# A minibinder for a Fur family transcriptional regulator

The starting design was a helical minibinder of 92 residues, set against a Fur family transcriptional regulator from Erysipelotrichaceae. Every structure and every verdict on binding here came from computation, not from experiment.

Target sequence, possibly a single domain: MRKSSKQRDMIMNYMYGACEHVSAEQIFKDLNASGQKISLATVYRNLNILVEMNEIKKIAHSNEGYRYDITCRPHYHLHCIKCDRIVDLEIPYDEELQKMLIAKSGLAISSHSVMAEGVCEKCAGKKK

Starting binder sequence: GDEAIEAFLKEMEEFDAKDLKEALELYEENHPELFKSAKGFSSKERLRIALIGMFLSQQGLDPYKEISSKWEKMSEKNKKKLLRIVERIDKQ

Predicted starting complex, target first:
């Protein structure tokens, strides 16, 4: 049984909620502030593993060390026909659709995305 | 007290030596000001600084301000344990 996979999951869940590139020390501080008990050495170890797995990328930050961000997955979007804005859809990347695209086409397809057309929550709804 | 450093050192003794060496090397890269005057230092001395620095960072302290005082105040028992960890890592 691999106990270290829970610590990696904890870090990945943190990364999904992060709005910007984050340092190892910021990850350490925020996880421990949320009640997790994790050492900085463990954070570094798991970040290295996640970079090797291509789940996150390590970004050099000049002479200030490294920052980390999730390896980009294309997000699905809605183009609002009322206000012309493009907003994120809160729909998970569909890995099964990706597999079907490869299988049906026979091509080496690295990713896909979706742009839906419709009316955004703000325009549909309106709320004052 | 010495409880925080003792718990830290116990965890570091149990940590995989190669993984810990790599973590300490990244710590050094993330704290260039702490190592500004360390050119020419042995690998063991840099590992010692990184290990104490990492502990201080975990405590929410500024390693640049605190590292000398922490080393001076550390018990001989804990200093010896820390240096044994450094020896183990350096042999990687």
């Amino acid at each position: 049984m691999r106990k270290s996979s829970k610590q990696r999951d904890m870090i990945m869940n943190y990364m999904y909620g992060a709005c910007e590139h984050v340092s190892a020390e910021q990850i350490f501080k925020d996880l421990n502030a949320s009640g997790q008990k994790i050492s900085l050495a463990t954070v570094y170890r798991n970040l290295n593993i996640l970079v090797e797995m291509n789940e996150i990328k390590k970004i050099a930050h000049s002479n200030e060390g490294y920052r980390y961000d999730i390896t980009c997955r294309p997000h699905y979007h809605l183009h609002c026909i009322k206000c012309d804005r493009i907003v994120d859809l809160e729909i998970p990347y569909d890995e099964e659709l990706q597999k079907m695209l490869i299988a049906k086409s026979g091509l080496a397809i690295s990713s896909h995305s979706v742009m839906a057309e419709g009316v955004c929550e703000k325009c549909a709804g309106k709320k004052k | 007290g010495d409880e925080a450093i003792e718990a830290f050192l116990k965890e570091m003794e149990e940590f995989d030596a190669k993984d810990l060496k790599e973590a300490l090397e990244l710590y050094e890269e993330n704290h260039p000001e702490l190592f500004k005057s360390a050119k020419g230092f042995s690998s063991k001395e840099r590992l010692r600084i990184a290990l104490i620095g990492m502990f201080l960072s975990q405590q929410g302290l500024d390693p640049y301000k605190e590292i000398s005082s922490k080393w001076e105040k550390m018990s001989e028992k804990n200093k010896k344990k820390l240096l044994r960890i450094v020896e183990r890592i350096d042999k990687q």

The binder lay across the target helix bearing L40, A41, T42, Y44 and R45. Binder residues M12, F15 and D19 covered A41, T42 and R45, while A23, L26 and Y27, on the binder's second helix, gathered around Y44. Its E29 and N30 reached target Y66 on a strand, and its third helix brought M54 and Q58 against target L40.

## 1. Position 15

The first variant changed F to Y at position 15, and the predicted outcome was a steep decline in binding. Binder F15, a loop residue, had rested on target A41, T42 and R45, but with tyrosine no reliable pose emerged. The added hydroxyl may have found neither room nor a hydrogen-bonding partner. The starting design remained the parent sequence, the best so far and the basis of the next variant.

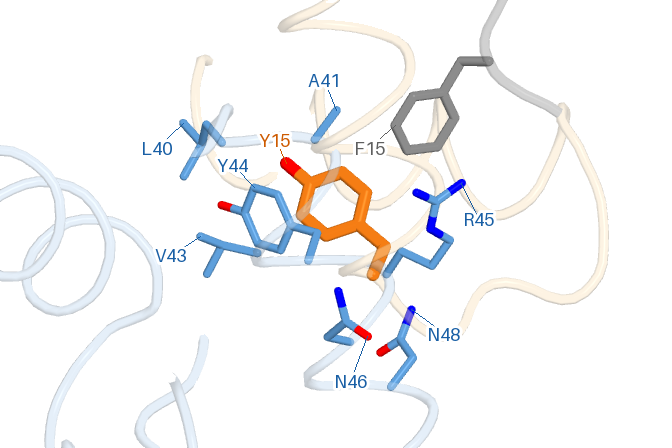
F to Y at position 15, overlaid on the earlier pose near target A41, Y44 and R45, with the old side chain gray, the new one orange and target residues blue. Here and below, any dashes link polar atoms that lie close in one sampled model; the text follows the consensus of the predictions, so the two can differ.

## 2. Positions 20, 30 and 31

The sequence containing L to M at position 20, N to Q at position 30 and H to N at position 31 was predicted to bind more loosely. Binder Q30 kept the hydrogen bond to the backbone of target Y66 but lost the one to Y44. N31 gave up the histidine's bond to target E25, and M20, like the leucine, only grazed target A41. The lost bonds plausibly mattered, though no single replacement could be blamed, and none was kept.

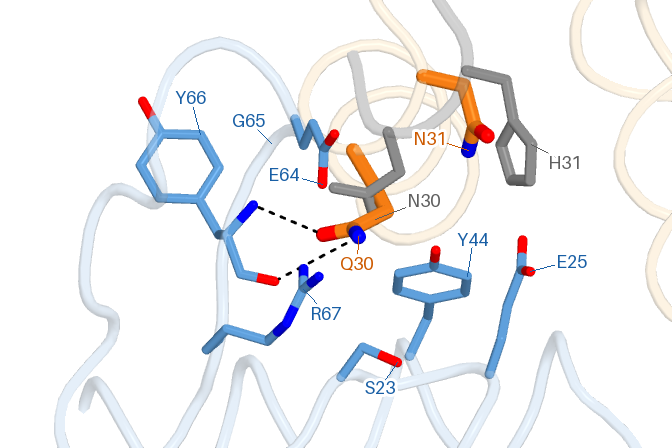
N to Q at position 30 and H to N at position 31, with target E25, Y44 and Y66.

## 3. Position 15

With F to M at position 15, the parent sequence was expected to remain the better binder. Methionine still touched target A41 but no longer T42 or R45. A flexible chain apparently covered this surface less well than a broad ring.

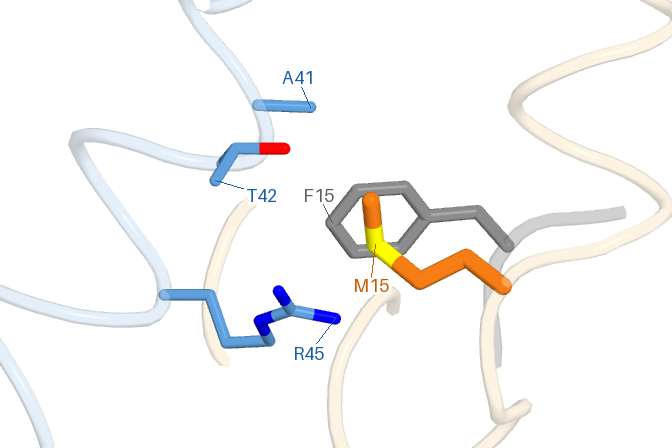
F to M at position 15, with target A41, T42 and R45.

## 4. Position 29

On replacing E with I at position 29, modelled binding stayed about level. Isoleucine still lay against target Y66 without the glutamate's hydrogen bond, suggesting that the bond was dispensable or that nonpolar contact compensated. Glutamate was retained.

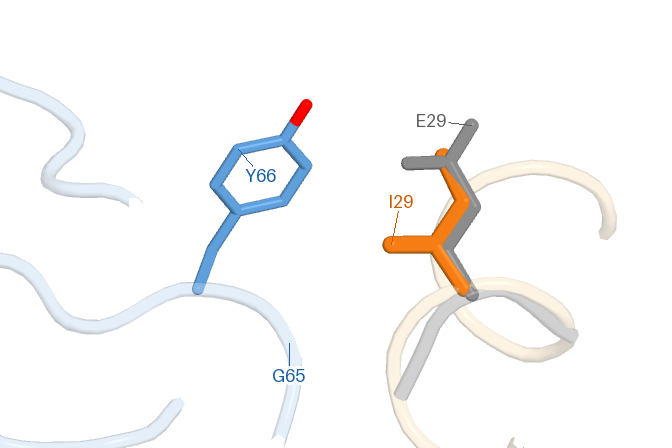
E to I at position 29, with target G65 and Y66.

## 5. Position 30

For N to K at position 30, predicted binding deteriorated relative to the parent sequence. Lysine lay against target E25, abandoning the hydrogen bonds to target Y44 and the Y66 backbone. A long, charged chain seemed a poor substitute for a short amide that can both donate and accept hydrogen bonds, so asparagine stayed.

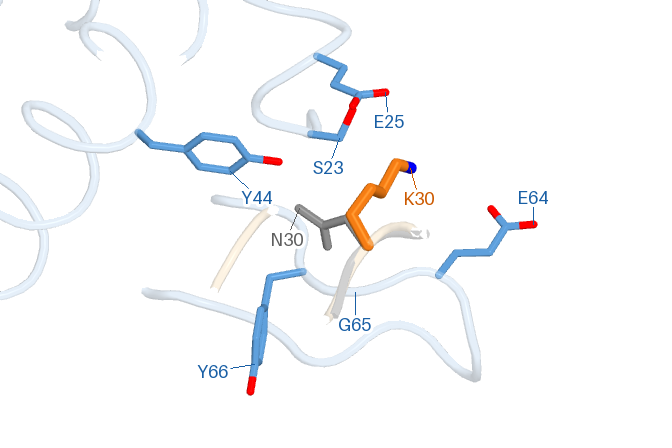
N to K at position 30, with target E25, Y44 and Y66.

## 6. Positions 20, 26 and 29

This variant changed L to I at position 20, L to Q at position 26 and E to R at position 29, and the computed outcome was a severe decline. No dependable pose was found. Glutamine brought polarity where binder L26 had met target Y44 and Y66, and arginine reversed the charge beside Y66. Either could have contributed, and the whole set was discarded.

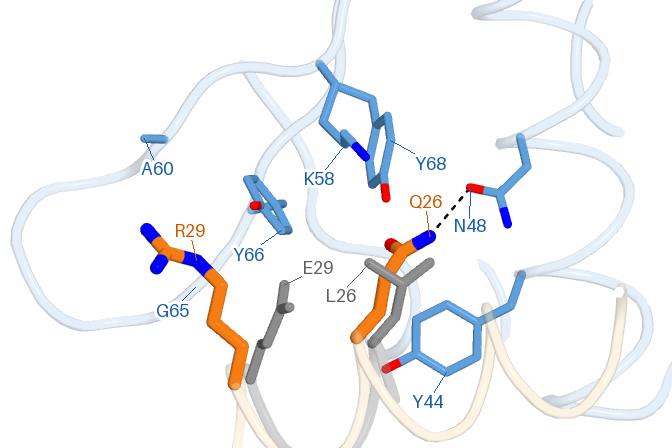
L to Q at position 26 and E to R at position 29, with target Y44, K58 and Y66.

## 7. Positions 19 and 23

The sequence containing D to E at position 19 and A to V at position 23 was predicted to bind more tightly. The longer binder E19 formed a salt bridge with target R45. Binder A23 had touched only target Y44, whereas valine also reached A41 and R45, probably filling spare space along the helix. Although binder F15 lost touch with target T42, and Y27 with target L40, this variant became the parent sequence.

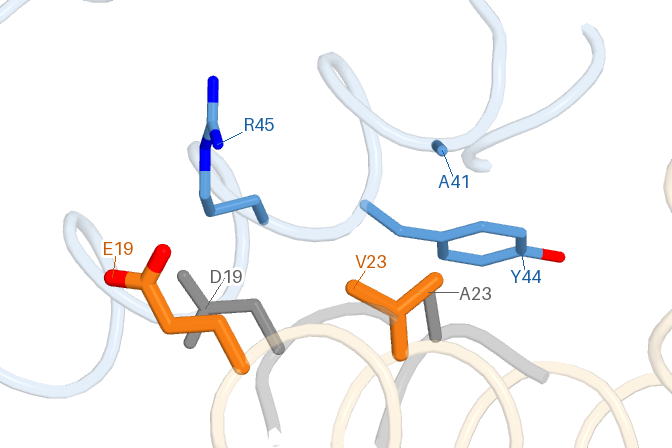
D to E at position 19 and A to V at position 23, with target A41, Y44 and R45.

## 8. Positions 11 and 27

With E to M at position 11 and Y to K at position 27, the parent sequence was expected to be much the better binder. The variant had no credible pose. It removed both binder E11's hydrogen bond to target S39 and the ring that binder Y27 laid against target Y44. The two effects could not be separated, and neither replacement was kept.

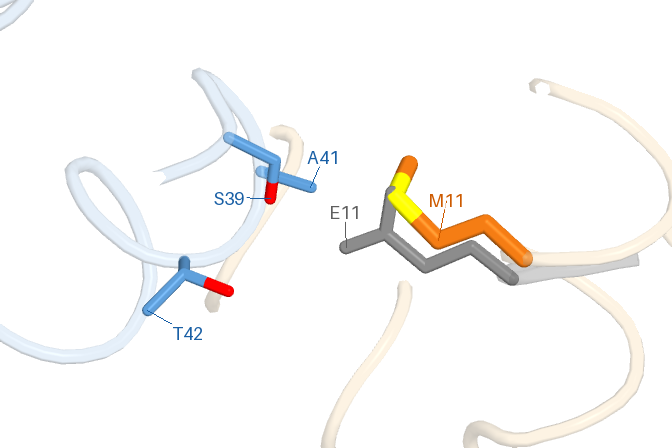
E to M at position 11, overlaid on the earlier pose beside target S39, A41 and T42.

## 9. Position 15

On replacing F with D at position 15, modelled binding fell sharply, and the pose became uncertain. Aspartate might seem a natural partner for target R45, but it offered little to replace the ring's nonpolar contact with A41 and R45. Phenylalanine stayed.

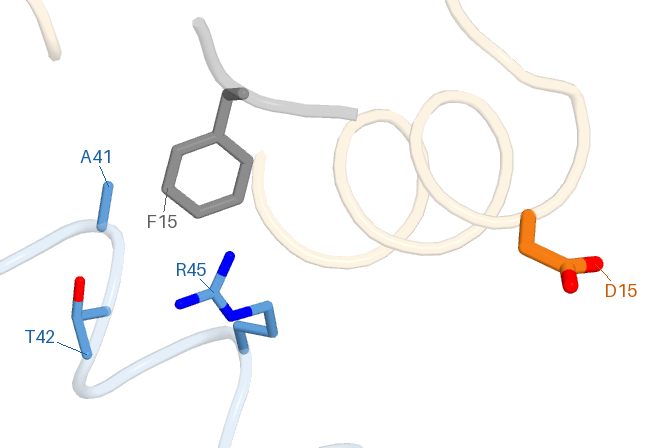
F to D at position 15, overlaid on the earlier pose beside target A41, T42 and R45.

## 10. Position 19

For E to D at position 19, predicted binding persisted essentially unchanged. Aspartate still touched target R45 without the salt bridge, and binder F15 regained target T42. Because this variant differed from the start only by V23, it pointed to valine as the source of the gain in variant 7. The parent sequence kept E19.

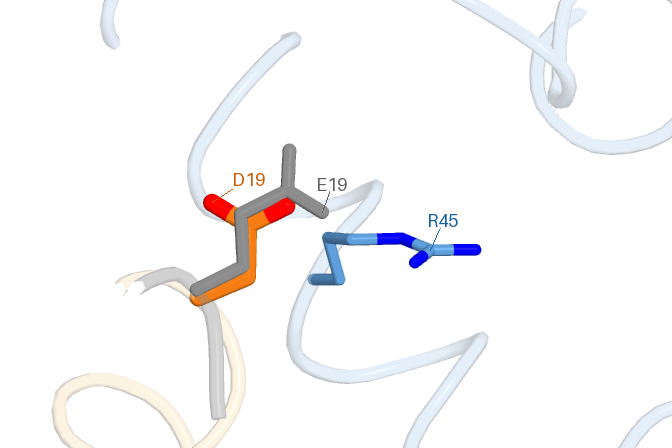
E to D at position 19, with target R45.

## 11. Positions 15 and 19

This variant changed F to L at position 15 and E to K at position 19, and the computed outcome was a large decline. Leucine merely brushed target A41 and R45, while lysine lost the salt bridge and scarcely reached R45. Reduced coverage and a positive charge near the arginine may both have hurt. The pair was dropped.

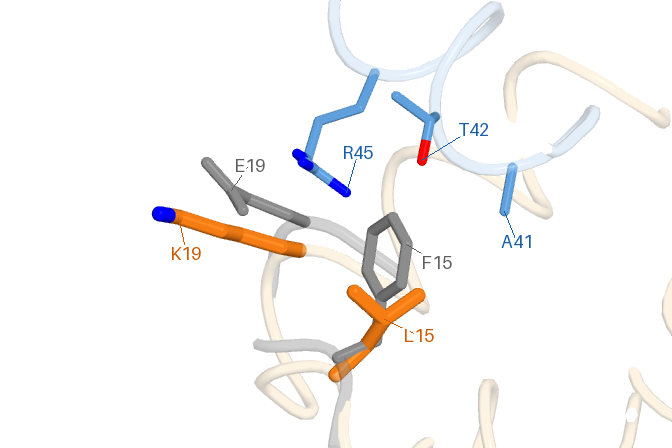
F to L at position 15 and E to K at position 19, with target A41, T42 and R45.

## 12. Position 26

The sequence containing L to A at position 26 was predicted to bind more tightly. Alanine kept contact with target Y44 and gave up Y66. Binder E22 gained a backbone hydrogen bond with target N48, while the salt bridge from E19 to target R45 disappeared. The smaller side chain may have let the second helix settle more snugly. This became the parent sequence.

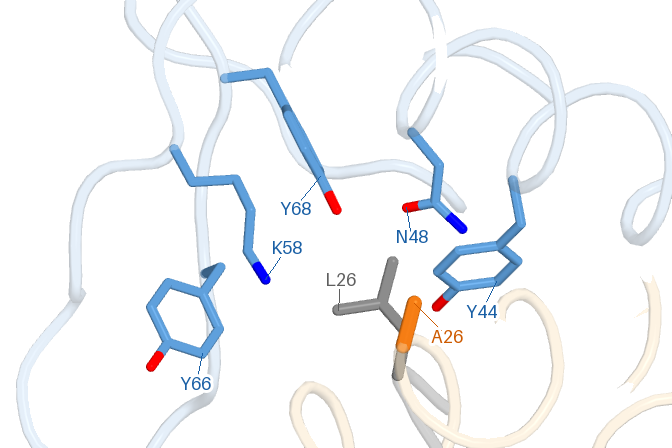
L to A at position 26, with target Y44, N48 and Y66.

## 13. Positions 26 and 58

With A to L at position 26 and Q to E at position 58, the parent sequence was expected to remain the better binder. Leucine regained target Y66, and the bond to target N48 vanished. Binder E58 lost contact with target S39 but kept the hydrogen bond to the L40 backbone. Restoring leucine could alone have explained the decline, so glutamate's effect was unclear. Neither was kept.

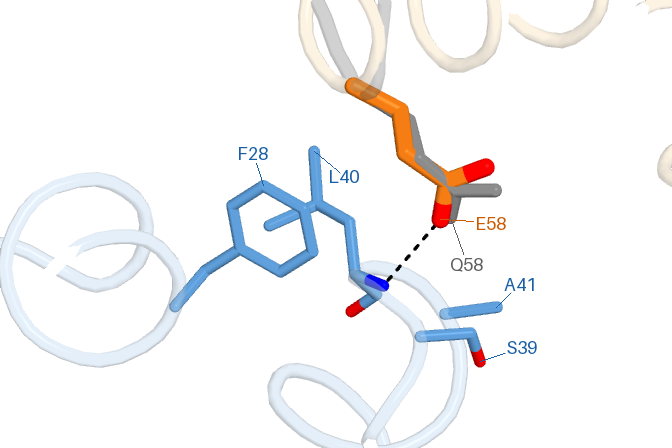
Q to E at position 58, with target F28, S39 and L40.

## 14. Positions 26 and 58

On replacing A with L at position 26 and Q with M at position 58, modelled binding dropped steeply. Methionine lay against target F28, S39 and L40 but could not supply the hydrogen bond to the L40 backbone. This variant differed from the previous one only at position 58, so its deeper decline suggested that the bond mattered. It too was set aside.

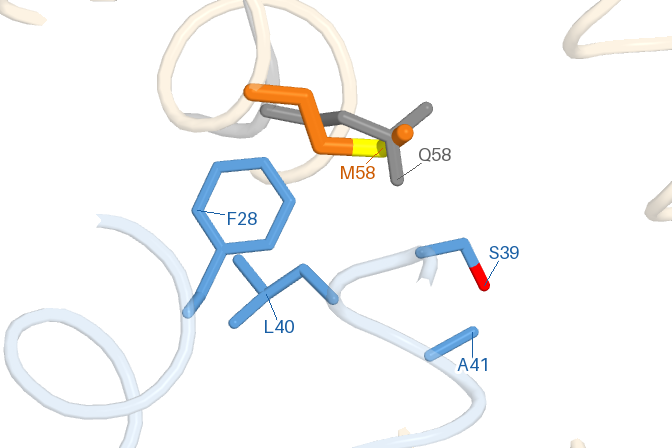
Q to M at position 58, with target F28, S39 and L40.

## 15. Positions 5, 15 and 64

For I to V at position 5, F to M at position 15 and Y to K at position 64, predicted binding was about unchanged. Binder positions 5 and 64 had no lasting target contact before or after, and M15 only grazed target A41. The contacts did not explain why methionine was tolerated here, unlike in variant 3. The parent sequence stood.

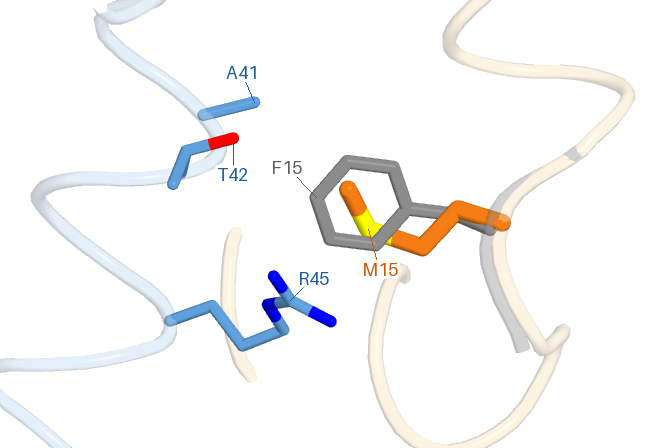
F to M at position 15, with target A41, T42 and R45.

## 16. Positions 15 and 23

This variant changed F to M at position 15 and V to A at position 23, and the computed outcome was a severe decline. Methionine touched only target A41, and alanine only Y44, although binder E19 recovered its salt bridge to target R45. Comparison with variant 15 suggested that valine had helped cover A41 and R45 in the ring's absence, though positions 5 and 64 also differed. Both replacements were rejected.

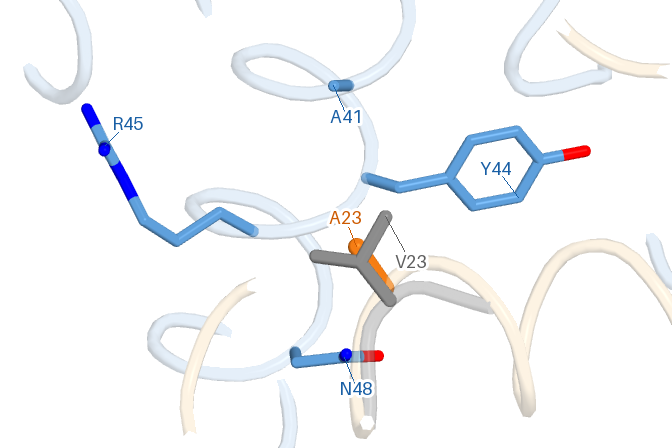
V to A at position 23, with target A41, Y44 and R45.

## 17. Positions 22, 33 and 83

The sequence containing E to G at position 22, E to K at position 33 and L to E at position 83 was predicted to bind more tightly. Glycine kept the backbone hydrogen bond with target N48 while removing a negative charge near target E52. Binder K33 skimmed target N63, and E83 made no steady contact. Binder N30 gained contact with target Y44 and a hydrogen bond to Y68, and E19 again paired with target R45. Relief of repulsion was a plausible cause, but no replacement was tested alone. All three entered the parent sequence.

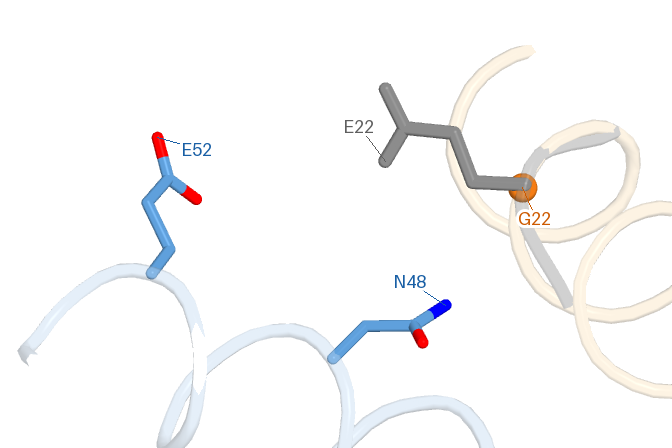
E to G at position 22, with target N48 and E52.

## 18. Position 30

With N to Y at position 30, the parent sequence was expected to remain the better binder. Tyrosine hydrogen-bonded to target S23 and touched E25, Y66 and R67, but lost the bonds to the Y66 backbone and Y68. These new contacts apparently could not make up for the small amide's fit, and asparagine stayed.

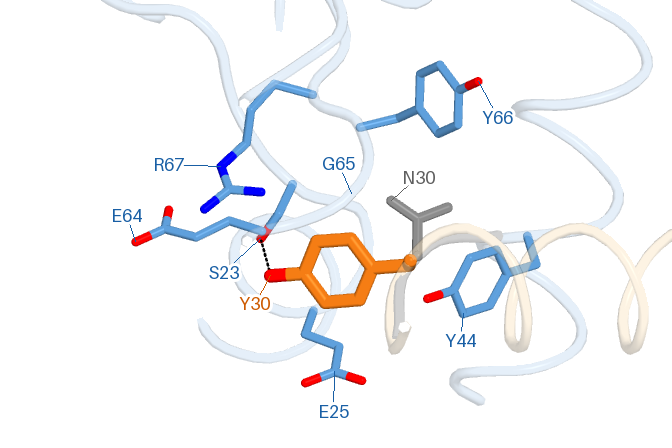
N to Y at position 30, with target S23, E25, Y66 and R67.

## The final design and the target's preferences

Variant 17 was the best overall, with a confidently modelled interface and predicted binding far better than at the start. It carried the new residues E19, G22, V23, A26, K33 and E83.

Final binder sequence: GDEAIEAFLKEMEEFDAKELKGVLEAYEENHPKLFKSAKGFSSKERLRIALIGMFLSQQGLDPYKEISSKWEKMSEKNKKKLERIVERIDKQ

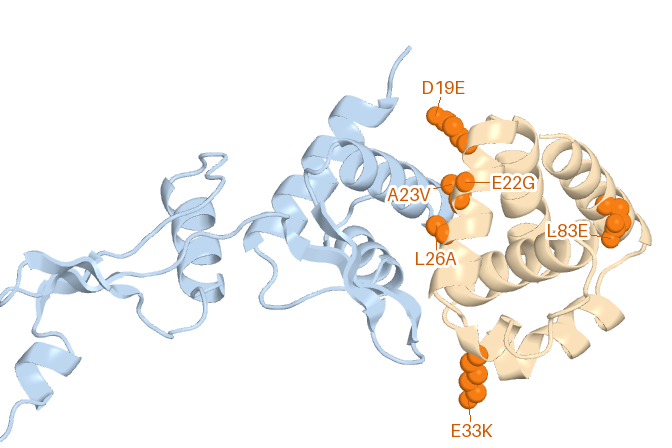
The final complex, with the target pale blue, the binder pale orange and side chains that differ from the start as orange spheres.

The predictions favored close nonpolar coverage of target A41, Y44 and R45, with phenylalanine at binder position 15, valine at 23 and a small alanine at 26. Around this patch they favored polar groups able to bond to the target's backbone: asparagine at 30 for Y66, and glutamine at 58 for L40. Binder E11, Y27 and H31 stayed throughout, but were only tested alongside other replacements.

Position 19 accepted either acidic residue and position 29 accepted isoleucine, so not every salt bridge or hydrogen bond appeared essential. Removing the negative charge facing target E52 may have helped. The predictions argued against tyrosine or aspartate at 15, larger residues at 30, methionine at 58, and giving up F15 and V23 together.